# Side-chain replacements in a minibinder against a ribbon-helix-helix protein

The starting design was a 64-residue, four-helix minibinder against a ribbon-helix-helix domain-containing protein from Pseudomonadota. Its third helix lay on a largely hydrophobic, helical surface of the target, with the other helices touching the edges. All structures and binding outcomes described here were computed, not measured.

Target sequence: MIFMCEIFAHQPTENYRFITRSIRIDGHATSVKLEASFWETLEEIAEYQGLSVPRFISTIYKEALEHNGEVTNFASLLRCACLIYSRKPQETLSTL

Starting binder: SSEEEKEKVIEEFLRRYADDPEIRRLIEEMRRRTPTLLVLFLRVNAEVDREIFREWLRILVERA

Modelled complex:
């Protein structure tokens, strides 16, 4: 039990390495810290939506800001986007 | 515009699930919060069964 927990905690550092990106939104600058694999997923999401990664991120930020007057835990919103996308059906063989 | 396209997608799903008050409530909640995130969800899950759709949507609302 402890051995299995320790193995998961010591997965290859590339999968859990944090990358911080800054985005600028109409006079607001914010930093987003996410694990590297989430940034890779965000690139796929942006292509799926026909947007750039900065555009996708800034649009979600502006929406959350308009709704709540401030944005807290923005990384959590972006992880939700990645979670949604990771559950996309592996359907695309039907397009072959 | 992209705002009109998002509204069109959301309203299509509201009509699709007119008979499911829980799904409609969850869609409206995400519409108020982050419609761009909601549209991503709707597009990814356009063809999943209703029960799976509801479960994943509930999880989205909880985590967003």
């Amino acid at each position: 039990m402890i051995f299995m927990c320790e193995i998961f905690a010591h997965q290859p550092t590339e999968n859990y390495r944090f990358i911080t990106r800054s985005i600028r939104i109409d006079g607001h600058a914010t930093s987003v810290k996410l694990e590297a694999s989430f940034w890779e997923t965000l690139e796929e999401i942006a292509e799926y939506q026909g947007l750039s990664v900065p555009r996708f991120i800034s649009t979600i930020y502006k929406e959350a800001l308009e709704h709540n007057g401030e944005v807290t835990n923005f990384a959590s919103l972006l992880r939700c986007a990645c979670l949604i996308y990771s559950r996309k059906p592996q359907e695309t063989l039907s397009t072959l | 515009s992209s705002e009109e396209e998002k509204e069109k997608v959301i309203e299509e799903f509201l009509r699709r699930y007119a008979d499911d008050p829980e799904i409609r409530r969850l869609i409206e909640e995400m519409r108020r919060r982050t419609p761009t995130l909601l549209v991503l969800f709707l597009r990814v899950n356009a063809e999943v069964d209703r029960e799976i759709f509801r479960e994943w949507l509930r999880i989205l609302v909880e985590r967003a």

On binder helix 3, L37, L40, F41 and V44 gathered around target I84, while T36 and R43 hydrogen-bonded to target E63 and Q49, respectively. Each variant below carried a replacement in the binder and was compared with its parent, the best design at that point.

## The C-terminus and helix 2

The verdict on A64V was improved predicted binding. At the binder's C-terminus, alanine had only grazed target L77, whereas valine rested against it. The branched side chain probably bridged a gap to this hydrophobic neighbour. The variant became the parent.

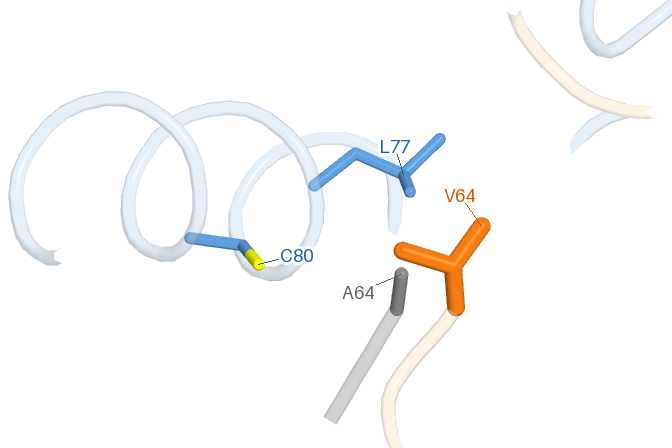
A64V near target L77 and C80, with the old side chain in gray, the new one in orange and target residues in blue. Here and below, any dashes link polar atoms that lie close in one sampled model; the text counts only contacts that most of the models share.

With R33H present, the binder's modelled grip stayed about the same. Histidine lay against target H67 from helix 2, as arginine had, and binder T34 gained contact with target E63. The ring seemed an adequate substitute, but the parent kept arginine.

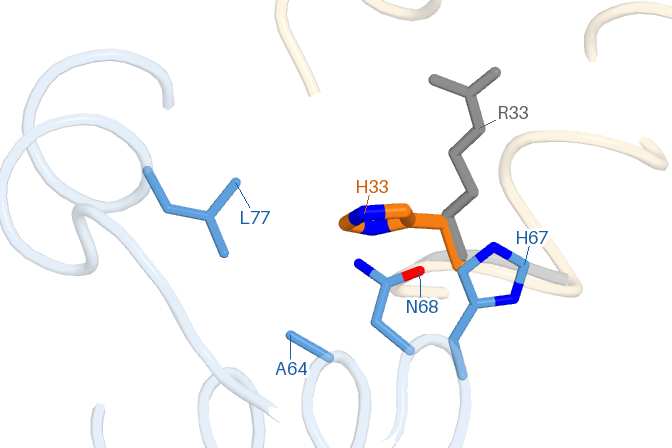
R33H with target A64, H67, N68 and L77.

## The leucines of helix 3

In this binder, L37E sharply reduced predicted binding. Leucine had nestled against target A81 and I84, and the variant could not be placed reliably on the target. A carboxylate is costly to remove from water, and this nonpolar patch probably offered nothing in return. L37 stayed.

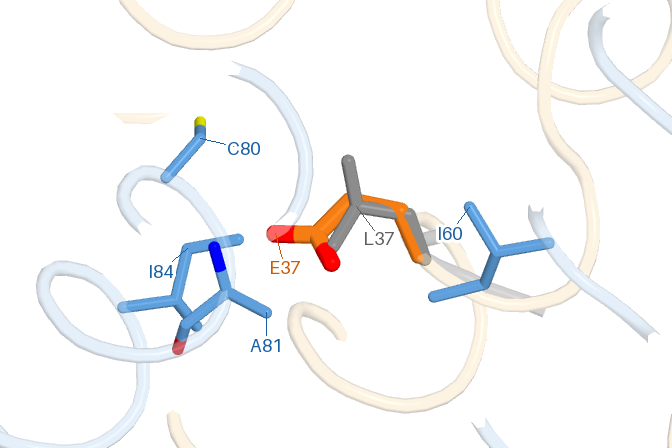
L37E laid onto the parent's pose, with target I60, C80, A81 and I84.

When L40S was examined, computed binding was greatly diminished. Leucine had reached target I45, Y48, Q49, A81 and I84, tying together regions far apart in sequence. With serine, the binding arrangement was uncertain. Such a small, polar residue presumably left the hydrophobic site unfilled, and it was not kept.

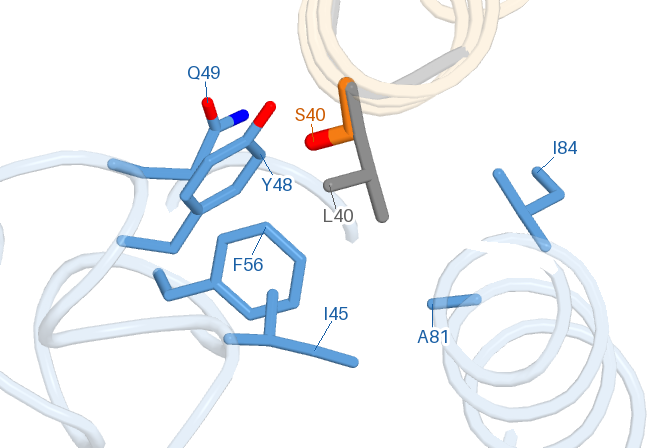
L40S laid onto the parent's pose, among target I45, Y48, Q49, F56, A81 and I84.

## Around target R87 and I84

Against the target, I59E made for a better predicted binder. Isoleucine on helix 4 had no consistent target partner, but glutamate formed a salt bridge with target R87. Binder R63 also settled against target C80 and L83. Here the carboxylate had a positive charge to pair with, which likely explained the gain. The new parent carried A64V and I59E.

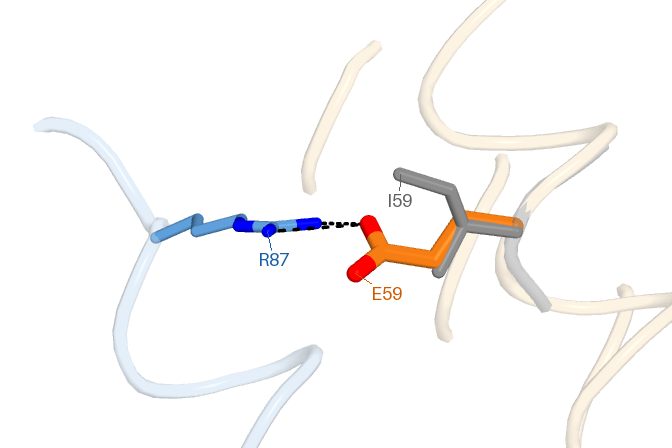
I59E beside target R87.

F41I went down as probably a much worse binder. Both side chains touched target I84, but in the variant binder L40 lost target A81 and I84, and binder V44 also lost I84. New contacts from binder T36, V48 and W56 to target T59, P89 and I84, respectively, did not compensate. The ring may have helped seat helix 3, and the parent retained it.

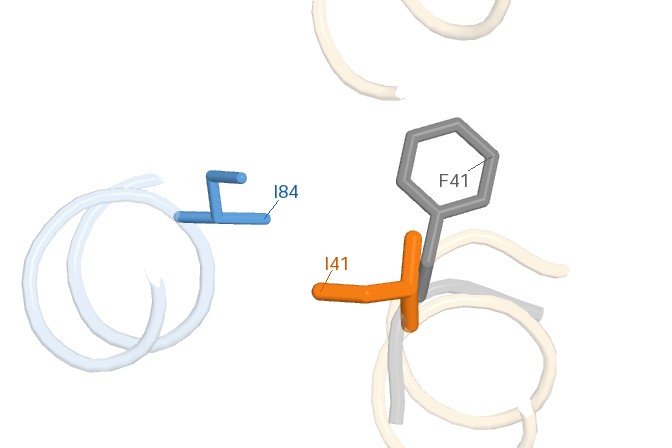
F41I beside target I84.

## Across helices 2 and 3

For R33L, the predicted verdict was roughly steady binding. Leucine kept the contact with target H67 and added A64. Binder T34 gained packing and a hydrogen bond with target E63, and binder L60 reached target C80. These additions brought no clear benefit, for reasons the contacts did not reveal, and the parent stood.

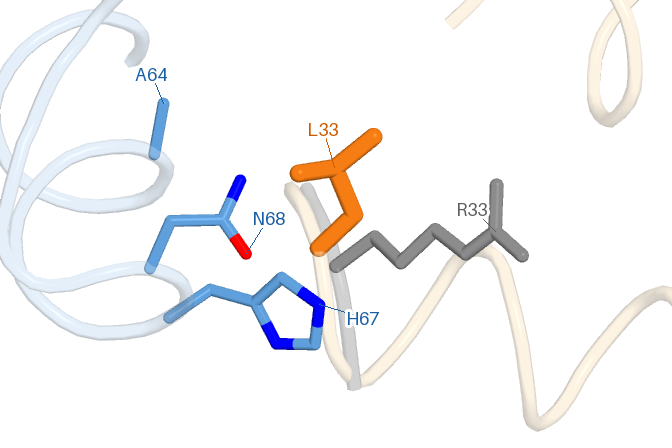
R33L with target A64, H67 and N68.

With L37F in place, the binder's hold was expected to loosen greatly. In this parent, leucine touched target I60, L77 and A81. Phenylalanine gave up I60 and added C80 and I84, while binder L40 and L60 lost target I84 and binder R63 lost target L83. The larger ring probably crowded its neighbours out, so L37 remained. Together with L37E, this suggested that both size and hydrophobicity mattered.

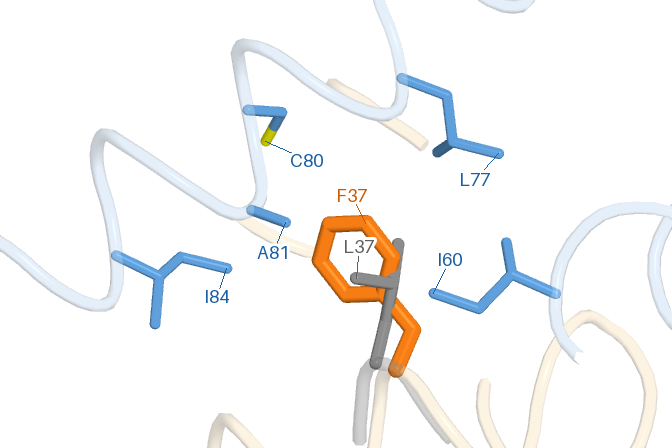
L37F among target I60, L77, C80, A81 and I84.

## Beside target Y48 and Q49

R43W reduced this binder's computed binding. Arginine had lain against target Y48, made a backbone hydrogen bond with it, and hydrogen-bonded to target Q49. Tryptophan touched both residues without those bonds. Aromatic surface apparently could not replace the polar interactions, and the variant was set aside.

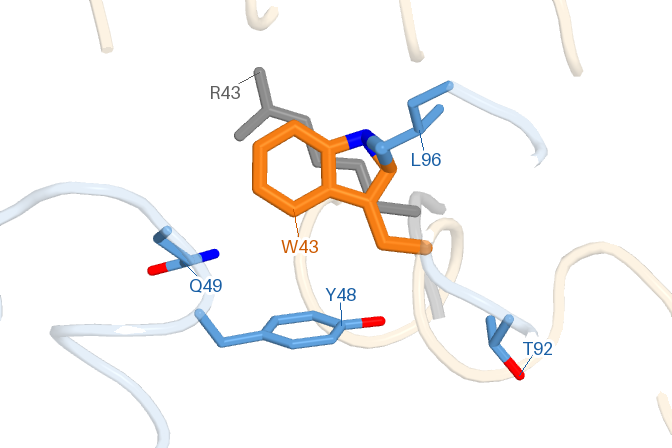
R43W with target Y48, Q49, T92 and L96.

R43E was examined at the same site, and predicted binding fell steeply. Glutamate still touched target Y48 but lost the hydrogen bonds and all contact with Q49. It is shorter than arginine and its charged group cannot donate hydrogen bonds, which may explain the loss. R43 stayed.

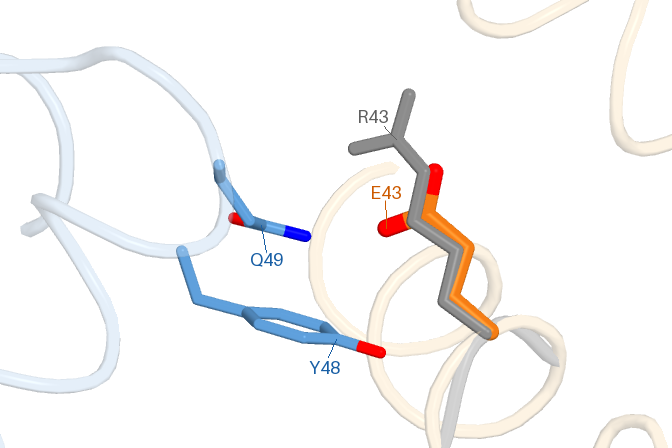
R43E beside target Y48 and Q49.

## Helix 3 and its flanks

T34G made for an essentially unchanged binder in the prediction. Threonine, in the loop before helix 3, had rested on target A64, while glycine merely brushed E63. Binder R32 lost its backbone hydrogen bond with target H67, and binder R63 left target C80 and L83. These edge contacts seemed to contribute little, and the parent was retained.

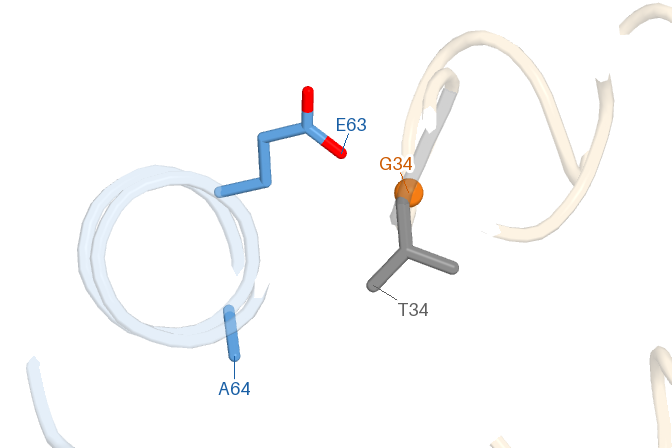
T34G near target E63 and A64.

E47D was noted as probably a neutral change for modelled binding. Neither acid engaged the target consistently from the loop after helix 3, so shortening the side chain presumably had little to disturb. It was not carried forward.

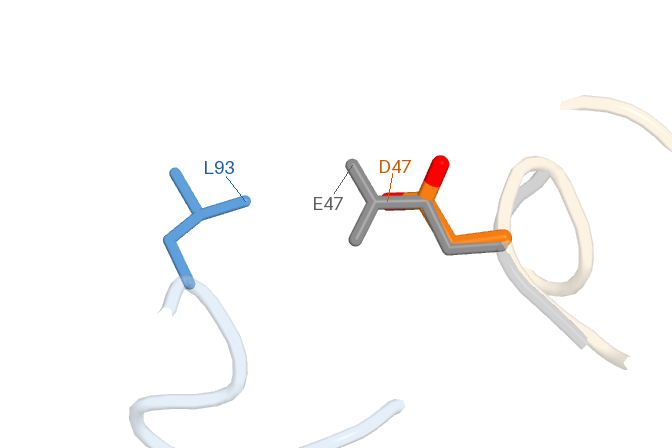
E47D with target L93.

The computed verdict on R33K was about the same binding. Lysine preserved the positive charge and the contact with target H67. Since histidine and leucine had also been tolerated, the position appeared to need no particular charge or shape. R33 remained.

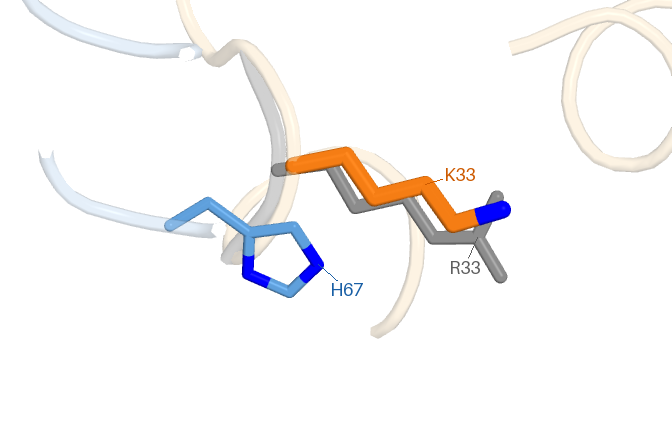
R33K beside target H67.

Once F41L was present, the predicted hold became far looser. Leucine still met target I84, but binder V44 lost that residue and binder R63 lost target L83. Both aliphatic replacements at position 41 had thus separated V44 from I84, suggesting that phenylalanine's bulk or flat shape supported the surrounding packing. F41 was kept.

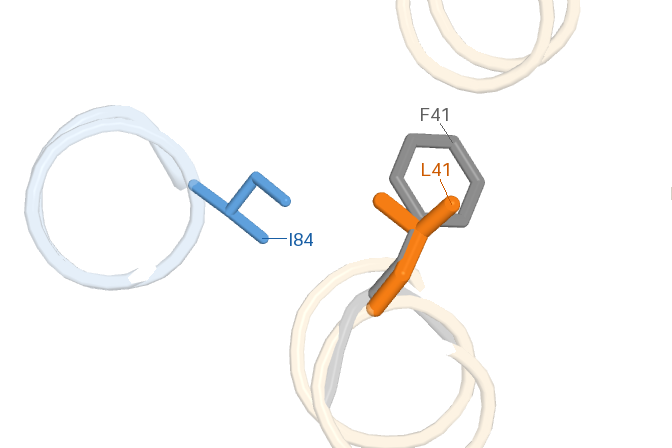
F41L beside target I84.

## The rim of the interface

In this binder, K6S hardly altered predicted binding. Lysine on helix 1 had formed a salt bridge with target E63, and serine made no lasting contact. The bridge may have mattered little because binder T36 also hydrogen-bonded to E63. The parent did not change.

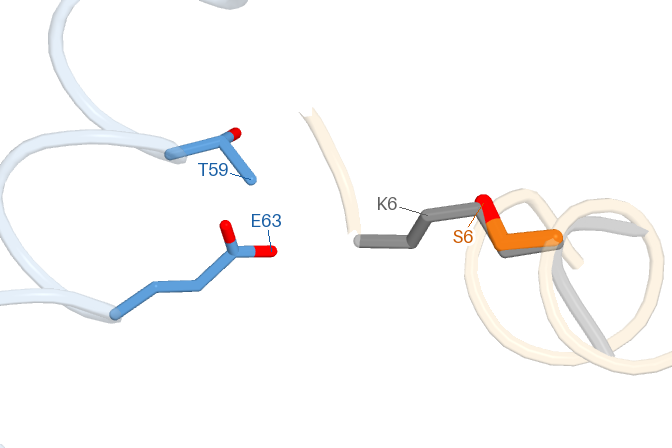
K6S near target T59 and E63.

When W56R was examined, modelled binding was enhanced. Like tryptophan, arginine on helix 4 lay against target R87, and binder V44 now touched R87 too. The replacement brought like charges together, so the contacts did not fully explain the gain. Arginines can stack, however, and nearby binder E59 may have offset the repulsion. W56R joined the parent.

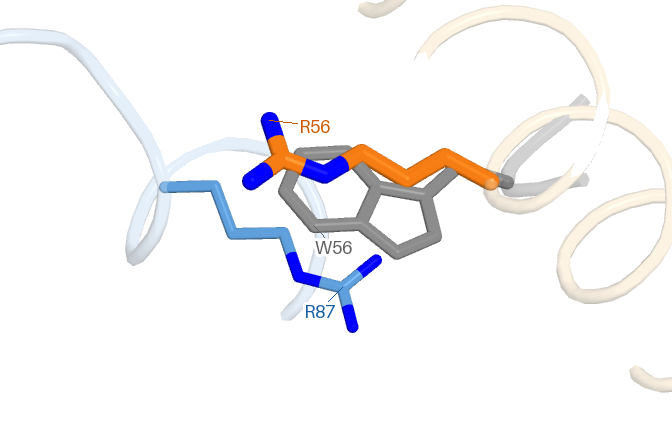
W56R beside target R87.

Against the target, R32K made for much the same predicted binder. The hydrogen bond with target H67 persisted, probably because this backbone interaction did not depend on which basic side chain was present. The parent kept R32.

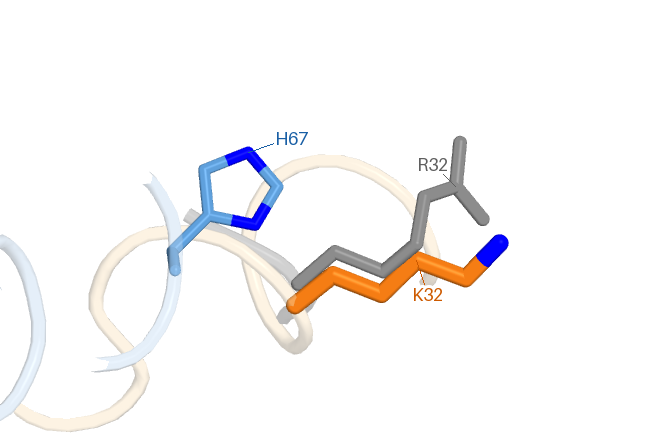
R32K beside target H67.

R63K registered as probably neutral for computed binding. Arginine on helix 4 had leaned on target C80 and L83, while lysine only skimmed them. That packing was apparently a minor contribution, and the replacement was not adopted.

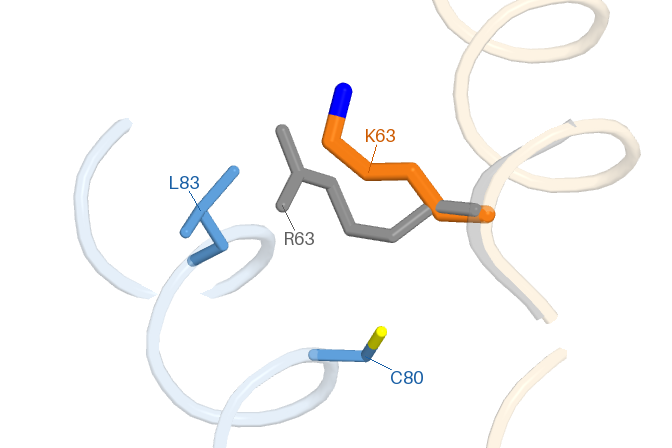
R63K with target C80 and L83.

## The interface as a whole

The best design combined W56R, I59E and A64V. It was predicted to bind far better than the start, with a confidently modelled interface.

Final binder: SSEEEKEKVIEEFLRRYADDPEIRRLIEEMRRRTPTLLVLFLRVNAEVDREIFRERLRELVERV

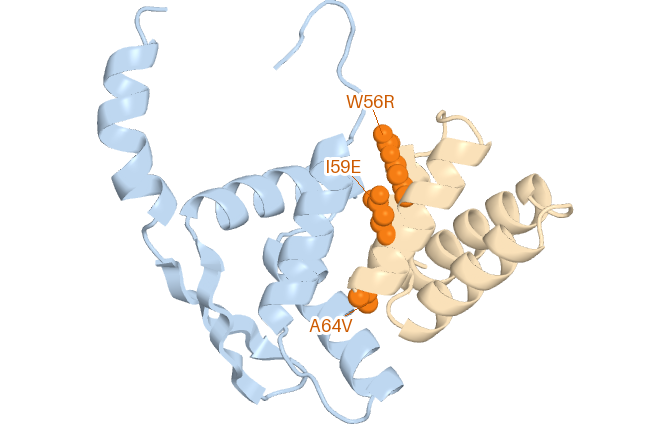
The final complex, with the target in pale blue, the binder in pale orange and side chains that differ from the start as orange spheres.

The predictions favored an interface carried by binder helix 3. That meant leucine at 37 near target I60 and A81, leucine at 40 reaching from target I45 to I84, and phenylalanine at 41 against target I84. At 43 they favored arginine, a long hydrogen-bond donor facing target Y48 and Q49. Binder T36 and V44 also contacted this surface, but were never varied.

Around that core, they favored valine at binder position 64 against target L77, with glutamate at 59 and arginine at 56 beside target R87. That arginine was tested only with E59 present. Binder positions 6, 32, 33, 34, 47 and 63 tolerated the replacements tried.

The changes to avoid, by these predictions, were charge or extra bulk at binder position 37, a small polar residue at 40, aliphatic substitutes for the ring at 41, and loss of hydrogen bonding at 43.